# Redesigning a nanobody against RNA polymerase omega

The target was the omega subunit of DNA-directed RNA polymerase from Fusobacteriia: MKTKVTYDELLEKIPNKYKLAMTLGKRYGQLVAGETPLIKARKKETKAEIASREVLEGKVELVRVTTEG

The starting binder was a nanobody (VHH): QVQLVESGGGPVEAGGSLRLSCAASGRTFSIQVMAWFRQAPGKEREFLSVLVPAIGLISIADSVKGRFTMSRDPAKITVYLQMNGLKPEDTAVYYCAAFSMRRIPGTSEHEFYLDWGQGTQVTVSS

In silico complex, binder last:
Amino acid sequence: MKTKVTYDELLEKIPNKYKLAMTLGKRYGQLVAGETPLIKARKKETKAEIASREVLEGKVELVRVTTEG
Amino acid sequence: QVQLVESGGGPVEAGGSLRLSCAASGRTFSIQVMAWFRQAPGKEREFLSVLVPAIGLISIADSVKGRFTMSRDPAKITVYLQMNGLKPEDTAVYYCAAFSMRRIPGTSEHEFYLDWGQGTQVTVSS
């Protein structure tokens, strides 16, 4: 069971499934590449969990739909 | 960059099924998101489904929910679109897209790019 950020919570924050996925994917990749978290990471929190929580907390700039063609 | 090849399209009768495949090659380890879109003649590209592998997220557009499903081959960077209950309105070119990270040459910074396949035609006859 996922005890942290849920998909439903994320979708309420960003009510566009494609935009949400692109934003999460982008932020995950940035964290993997070594960018500093925009929030204080919790004990044993994975980069995927950090990215999800950053998006939920409104810390991450949304991927623009129109720039994707 | 990532190269994408769609397959599995073709003519099908209304009510029928097709399974589309998208095989990715190149810098596949850098892929963050894969998605399916379609474009009917004279219309804008329409989002169908998306996969974010790192978090196990698969989402399907409401317009095709219950009829289309997206899946992946765990052994490869290949995604599928299973299309059931096809209607003439589903006639379109179906595209696979990959959103990937790449390093900006000469720096330690990264940018993200969206790559598209060539598309595969699905034609649903009544």

The site was mostly helical. The binder's framework and CDR2 covered target Y7, K17, Y18, A21, L24, Y28 and A48, while CDR1 and CDR3 met target M22, G25, K26, G29, Q30 and A33.

All structures and outcomes here were computed, not measured. Numbering is sequential along each chain, with no antibody scheme. Each design was built on, and compared with, the best one so far: the baseline.

## Q32P, I55N and S59P

These swaps were predicted to impair binding severely. Originally, Q32 in CDR1 lay against target G25, while in CDR2, I55 met target L24 and A48, and S59 hydrogen-bonded to target Y7. The variant had no reliable pose. Backbone strain from proline or the loss of a hydrophobic side chain could have contributed.

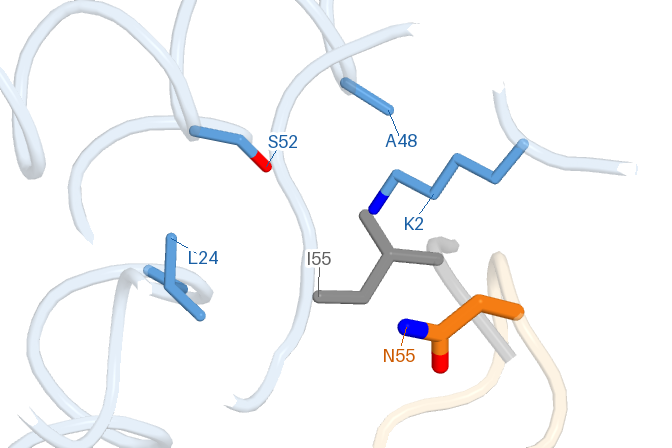
I55N overlaid on the earlier pose near target L24 and A48, with the old side chain gray, the new one orange and target residues blue. In every panel, a dashed line is a polar contact in that particular model; the text follows the consensus of the predictions, so the two can differ.

## V50F

Computed binding went down sharply with V50F. This CDR2 valine had rested on target A21, and phenylalanine left the complex without a dependable pose. The ring was probably too bulky for that space.

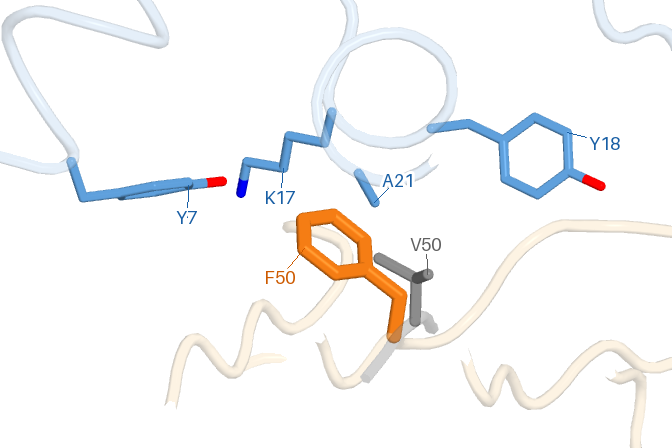
V50F near target K17, Y18 and A21.

## V50W, V52I and L114Y

This design was expected to be a weaker binder. Both CDR2 valines had contacted target A21, while L114 in CDR3 only grazed target Y18, M22 and E68. The new pose was uncertain. Crowding around A21 was plausible, although no swap was isolated.

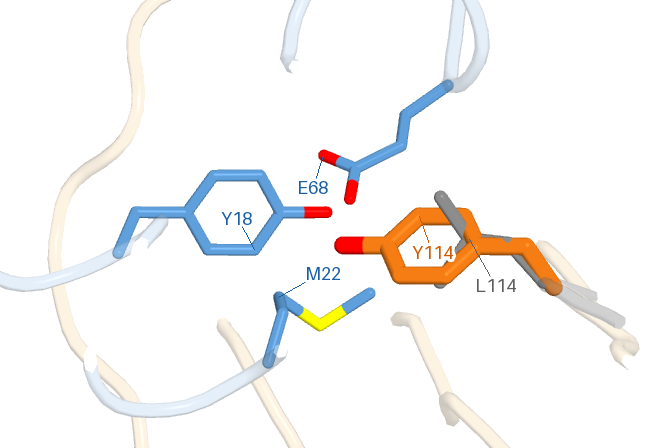
L114Y overlaid on the earlier pose near target Y18, M22 and E68.

## V50H, A54Y and S59Y

The combination was far inferior by the score. It put rings in place of three small CDR2 side chains that had met target A21, Y28 and Y7, respectively. No convincing pose emerged, perhaps because this face had little room to spare.

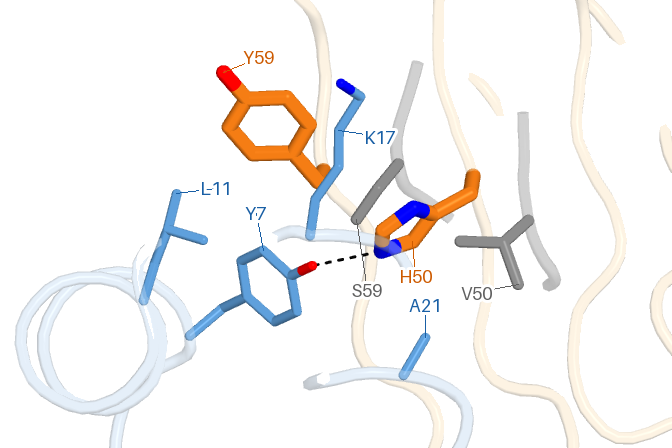
S59Y and V50H near target Y7, K17 and A21.

## F112H

F112H was predicted to improve binding greatly. In CDR3, phenylalanine had lain across target K26, G29 and Q30, whereas the smaller, more polar histidine only brushed K26. Binder M101 picked up contacts with K26 and Q30, so the benefit may have come from letting the loop settle differently. This design became the baseline.

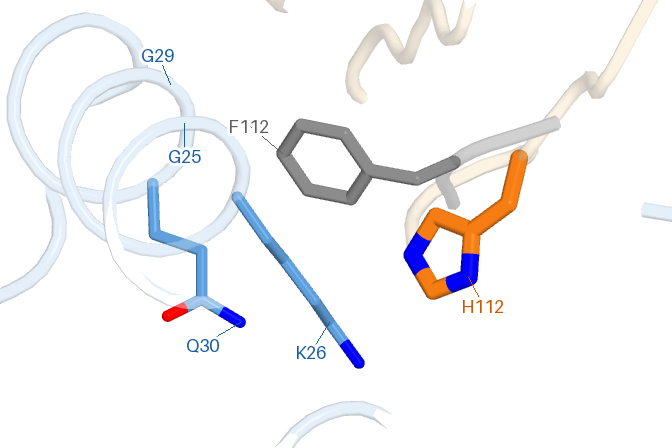
F112H near target K26, G29 and Q30.

## L114G

On the new baseline, L114G lowered computed binding steeply. Leucine had touched G69, the target's last residue, and the glycine variant could not be placed reliably. That small contact hardly explained so large a drop.

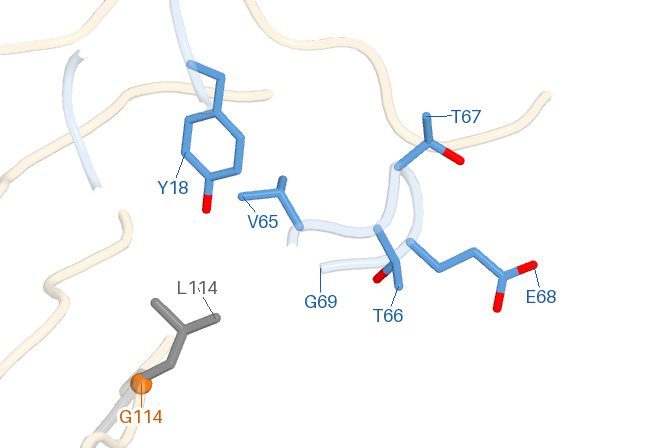
L114G near target Y18 and V65 through G69.

## A54L, S59P and M101L

A much weaker binder was expected from these swaps. A54 had met target Y28, S59 had bonded to target Y7, and M101 had spanned target K26, G29 and Q30. The new pose was unreliable. Proline removed the bonding hydroxyl, but either leucine could also have fitted poorly.

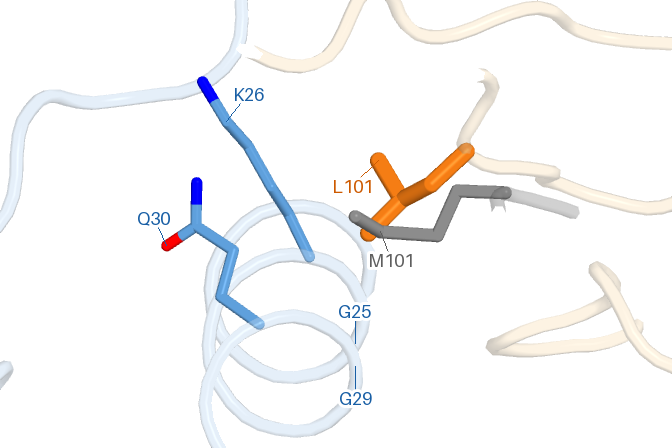
M101L near target K26, G29 and Q30.

## L114I

Even the conservative L114I was predicted to impair binding heavily. Leucine's contact with target G69 disappeared, and isoleucine found no lasting partner. Elsewhere, binder R45 reached target T67 and binder V50 reached target Y18. These shifts did not account for the size of the loss.

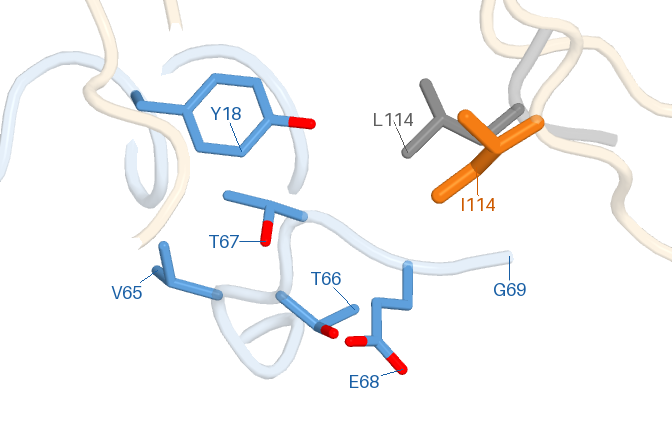
L114I near target Y18 and V65 through G69.

## A54G, H110P and L114E

Computed binding fell a long way. The replaced residues had touched target Y28, E35 and G69, respectively, and the variant lacked a trustworthy pose. Glycine loosens a backbone, proline restricts it and glutamate adds charge, but their effects could not be separated.

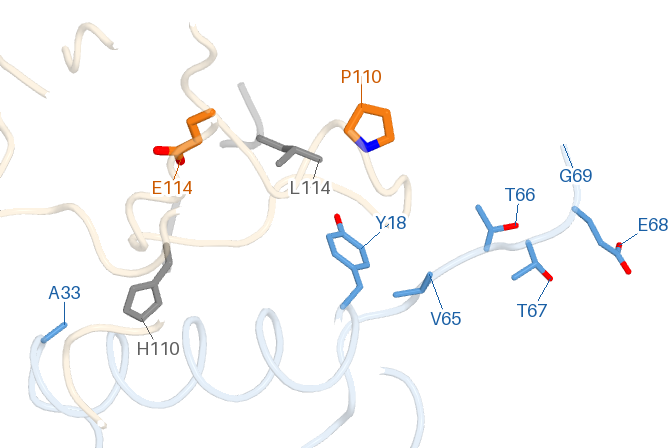
L114E and H110P near target Y18, A33 and V65 through G69.

## F99E, R103Y and L114S

By the score, this set of CDR3 swaps was greatly inferior. F99 had leaned on target M22 and K26, R103 had hydrogen-bonded to the backbone of target A33, and L114 had met target G69. No dependable pose remained. Placing a charge against the nonpolar M22 was one possible cost.

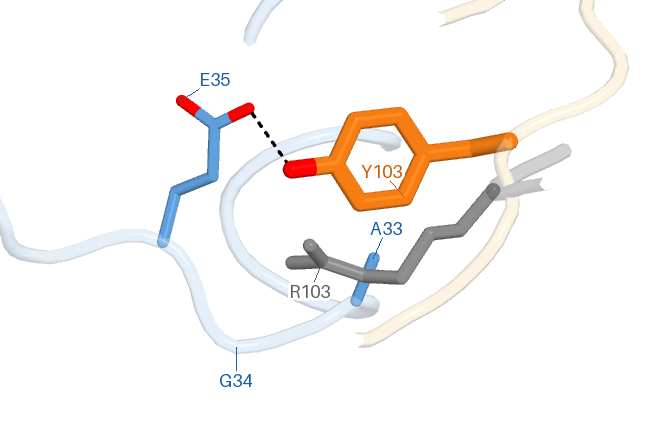
R103Y near target A33, G34 and E35.

## I55F

With I55F, the nanobody was expected to be a stronger binder. In the baseline, isoleucine contacted only target L24. Phenylalanine kept that contact and reached target Y28 and A48, suggesting that a broad, nonpolar ring filled this hydrophobic patch better. It joined H112 in the baseline.

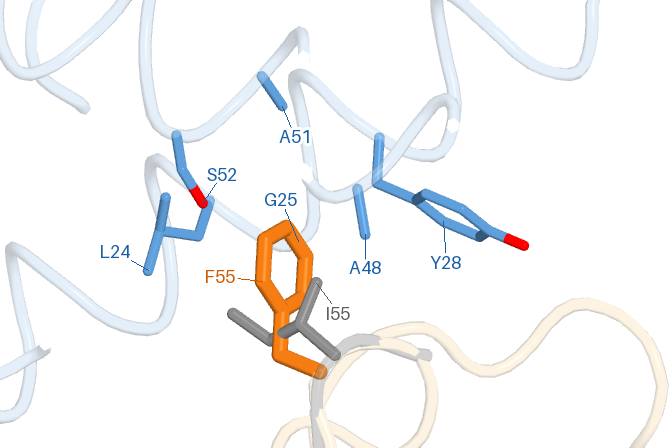
I55F near target L24, Y28 and A48.

## Q32R, A35M and A54V

Together, these swaps sent computed binding far down. In CDR1, R32 extended glutamine's contact with target G25 to Y28 and G29, and M35 pressed on target Y18 and M22, where alanine had only skimmed Y18. V54 stayed on target Y28, and binder H110 gained target E35.

However, binder F55 lost its hold on Y28. The added bulk may have displaced it, a reminder that new contacts can cost existing ones.

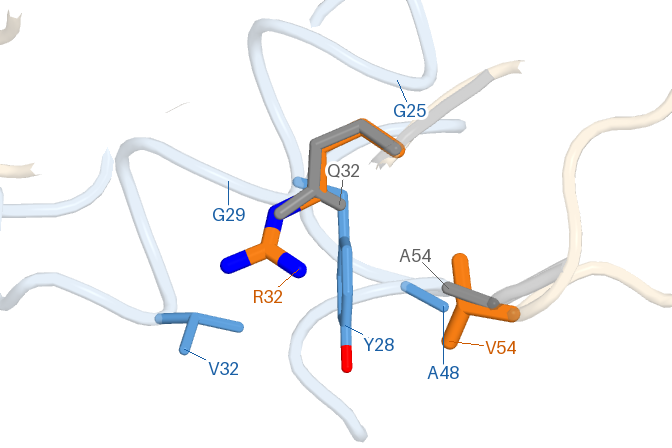
Q32R and A54V near target G25, Y28 and G29.

## F99N

F99N was predicted to impair binding. Asparagine kept target M22 and formed a hydrogen bond to target Y18, but lost target K26. Binder F37 and V50 also gained contacts with target T67 and Y18, respectively. The polar bond apparently could not replace the ring's nonpolar packing.

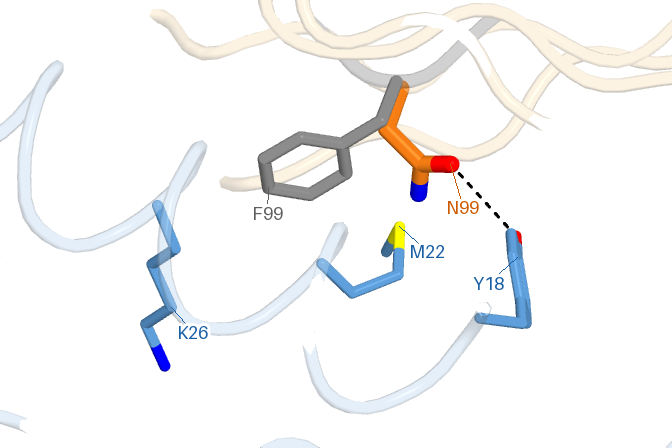
F99N near target Y18, M22 and K26.

## L57W

Computed binding was essentially unchanged by L57W. This CDR2 leucine had contacted target Y7, and tryptophan added target L10 and L24. The position seemed to have room for a large ring without benefiting from it, and the baseline kept leucine.

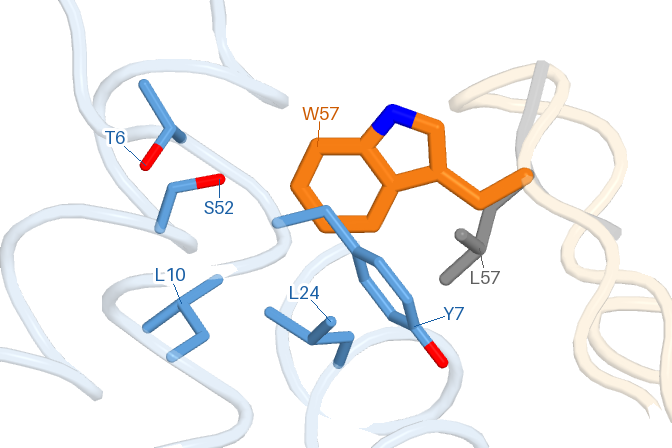
L57W near target Y7, L10 and L24.

## F99I

Isoleucine at 99 was expected to give a far weaker binder. It retained target M22 but lost target K26. Hydrophobicity alone was evidently insufficient, perhaps because a side chain branched next to the backbone had the wrong shape here.

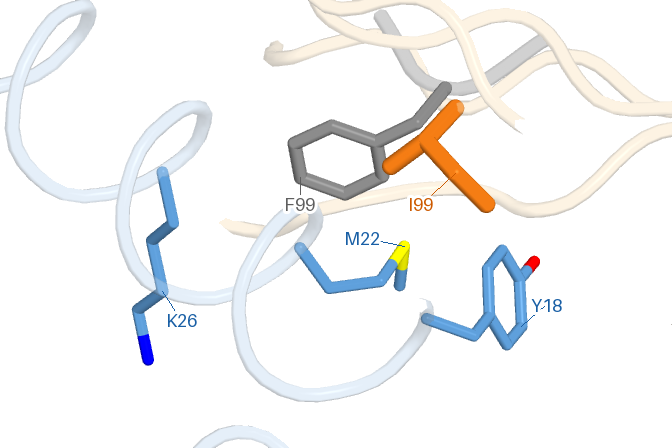
F99I near target Y18, M22 and K26.

## F55Y, L57Y and S59R

These CDR2 swaps were predicted to impair binding drastically. F55 had occupied the target's L24, Y28 and A48 patch, while L57 and S59 met target Y7. The variant's pose was unresolved. A hydroxyl in that patch could have been costly, as could arginine beside the positive target K17, which S59 had also touched.

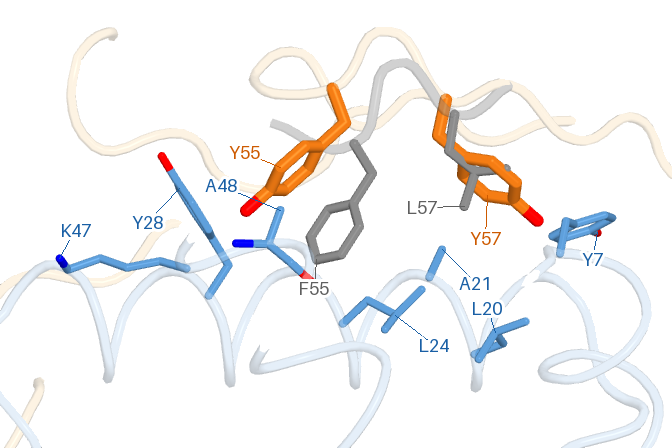
F55Y and L57Y overlaid on the earlier pose near target Y7, L24, Y28 and A48.

## F99L

F99L left computed binding about level. Unlike asparagine and isoleucine, leucine preserved the contacts with both target M22 and K26, and it also touched target V65. Nonpolar reach therefore seemed more important than aromaticity. The baseline retained F99.

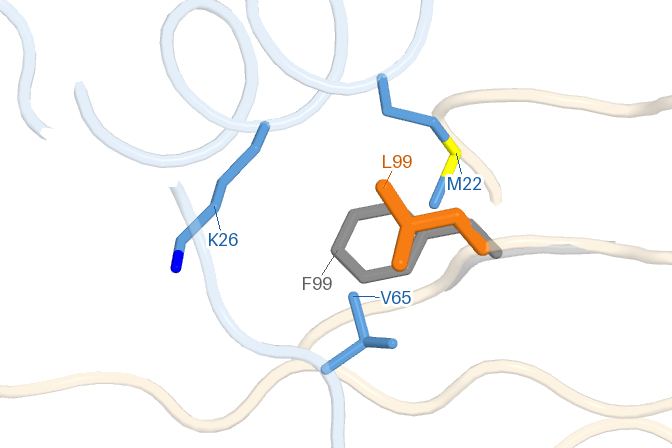
F99L near target M22, K26 and V65.

## Q32R, H112F and L114G

This design was superior by the score and became the baseline. R32 stretched beyond target G25 to Y28 and G29. The restored F112 covered target M22, G25 and K26, where histidine had met only K26. G114 made no persistent contact, but leucine had by then been only grazing target Y18. Binder F47 lost target K17, and binder F99 lost target K26.

Broader packing along the helix may have helped, though no single swap could be credited. L114G had been harmful alone and F112H helpful, so these positions apparently depended on their surroundings.

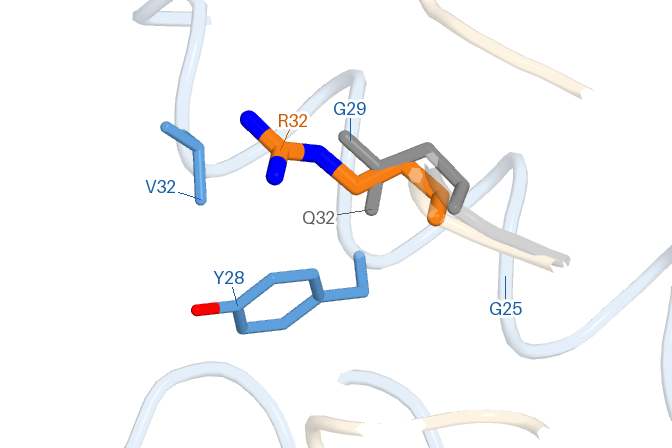
Q32R near target G25, Y28 and G29.

## The final design

The best design overall carried Q32R, I55F and L114G: QVQLVESGGGPVEAGGSLRLSCAASGRTFSIRVMAWFRQAPGKEREFLSVLVPAFGLISIADSVKGRFTMSRDPAKITVYLQMNGLKPEDTAVYYCAAFSMRRIPGTSEHEFYGDWGQGTQVTVSS

It was expected to be a much stronger binder than the start, and its modelled interface was confident.

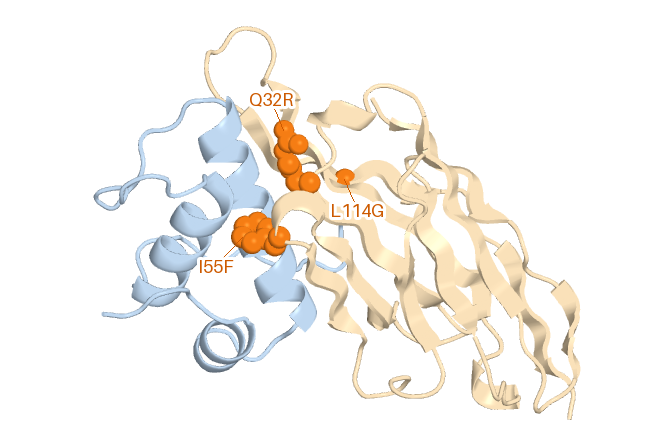
The final complex, with the target pale blue, the binder pale orange and side chains that differ from the start as orange spheres.

## What this target wants

The predictions favor a nonpolar face fitted to the target's helices. On the binder, that means F37 and F47 against target Y18, V33 against target M22, compact V50 and V52 over target A21, and A54 beside target Y28. Phenylalanine suits position 55, where it reaches target L24, Y28 and A48. Position 99 accepted phenylalanine or leucine against target M22, and position 57 accepted leucine or tryptophan against target Y7.

Polar contacts persisted from start to finish: binder S59 hydrogen-bonded to target Y7, while target K17 formed a hydrogen bond with binder I60's backbone and a salt bridge with binder D62. Binder R32, M101 and F112 covered the target helix from M22 to Q30. R32, F112 and G114 are best treated as a set, since their combined benefit was never separated.

The predictions disfavor rings at binder position 50 and asparagine or isoleucine at 99. Replacing S59 or A54 also looks risky, although those swaps were only tried alongside others. Extra contacts alone are a poor guide, because several designs gained them while computed binding stayed level or fell.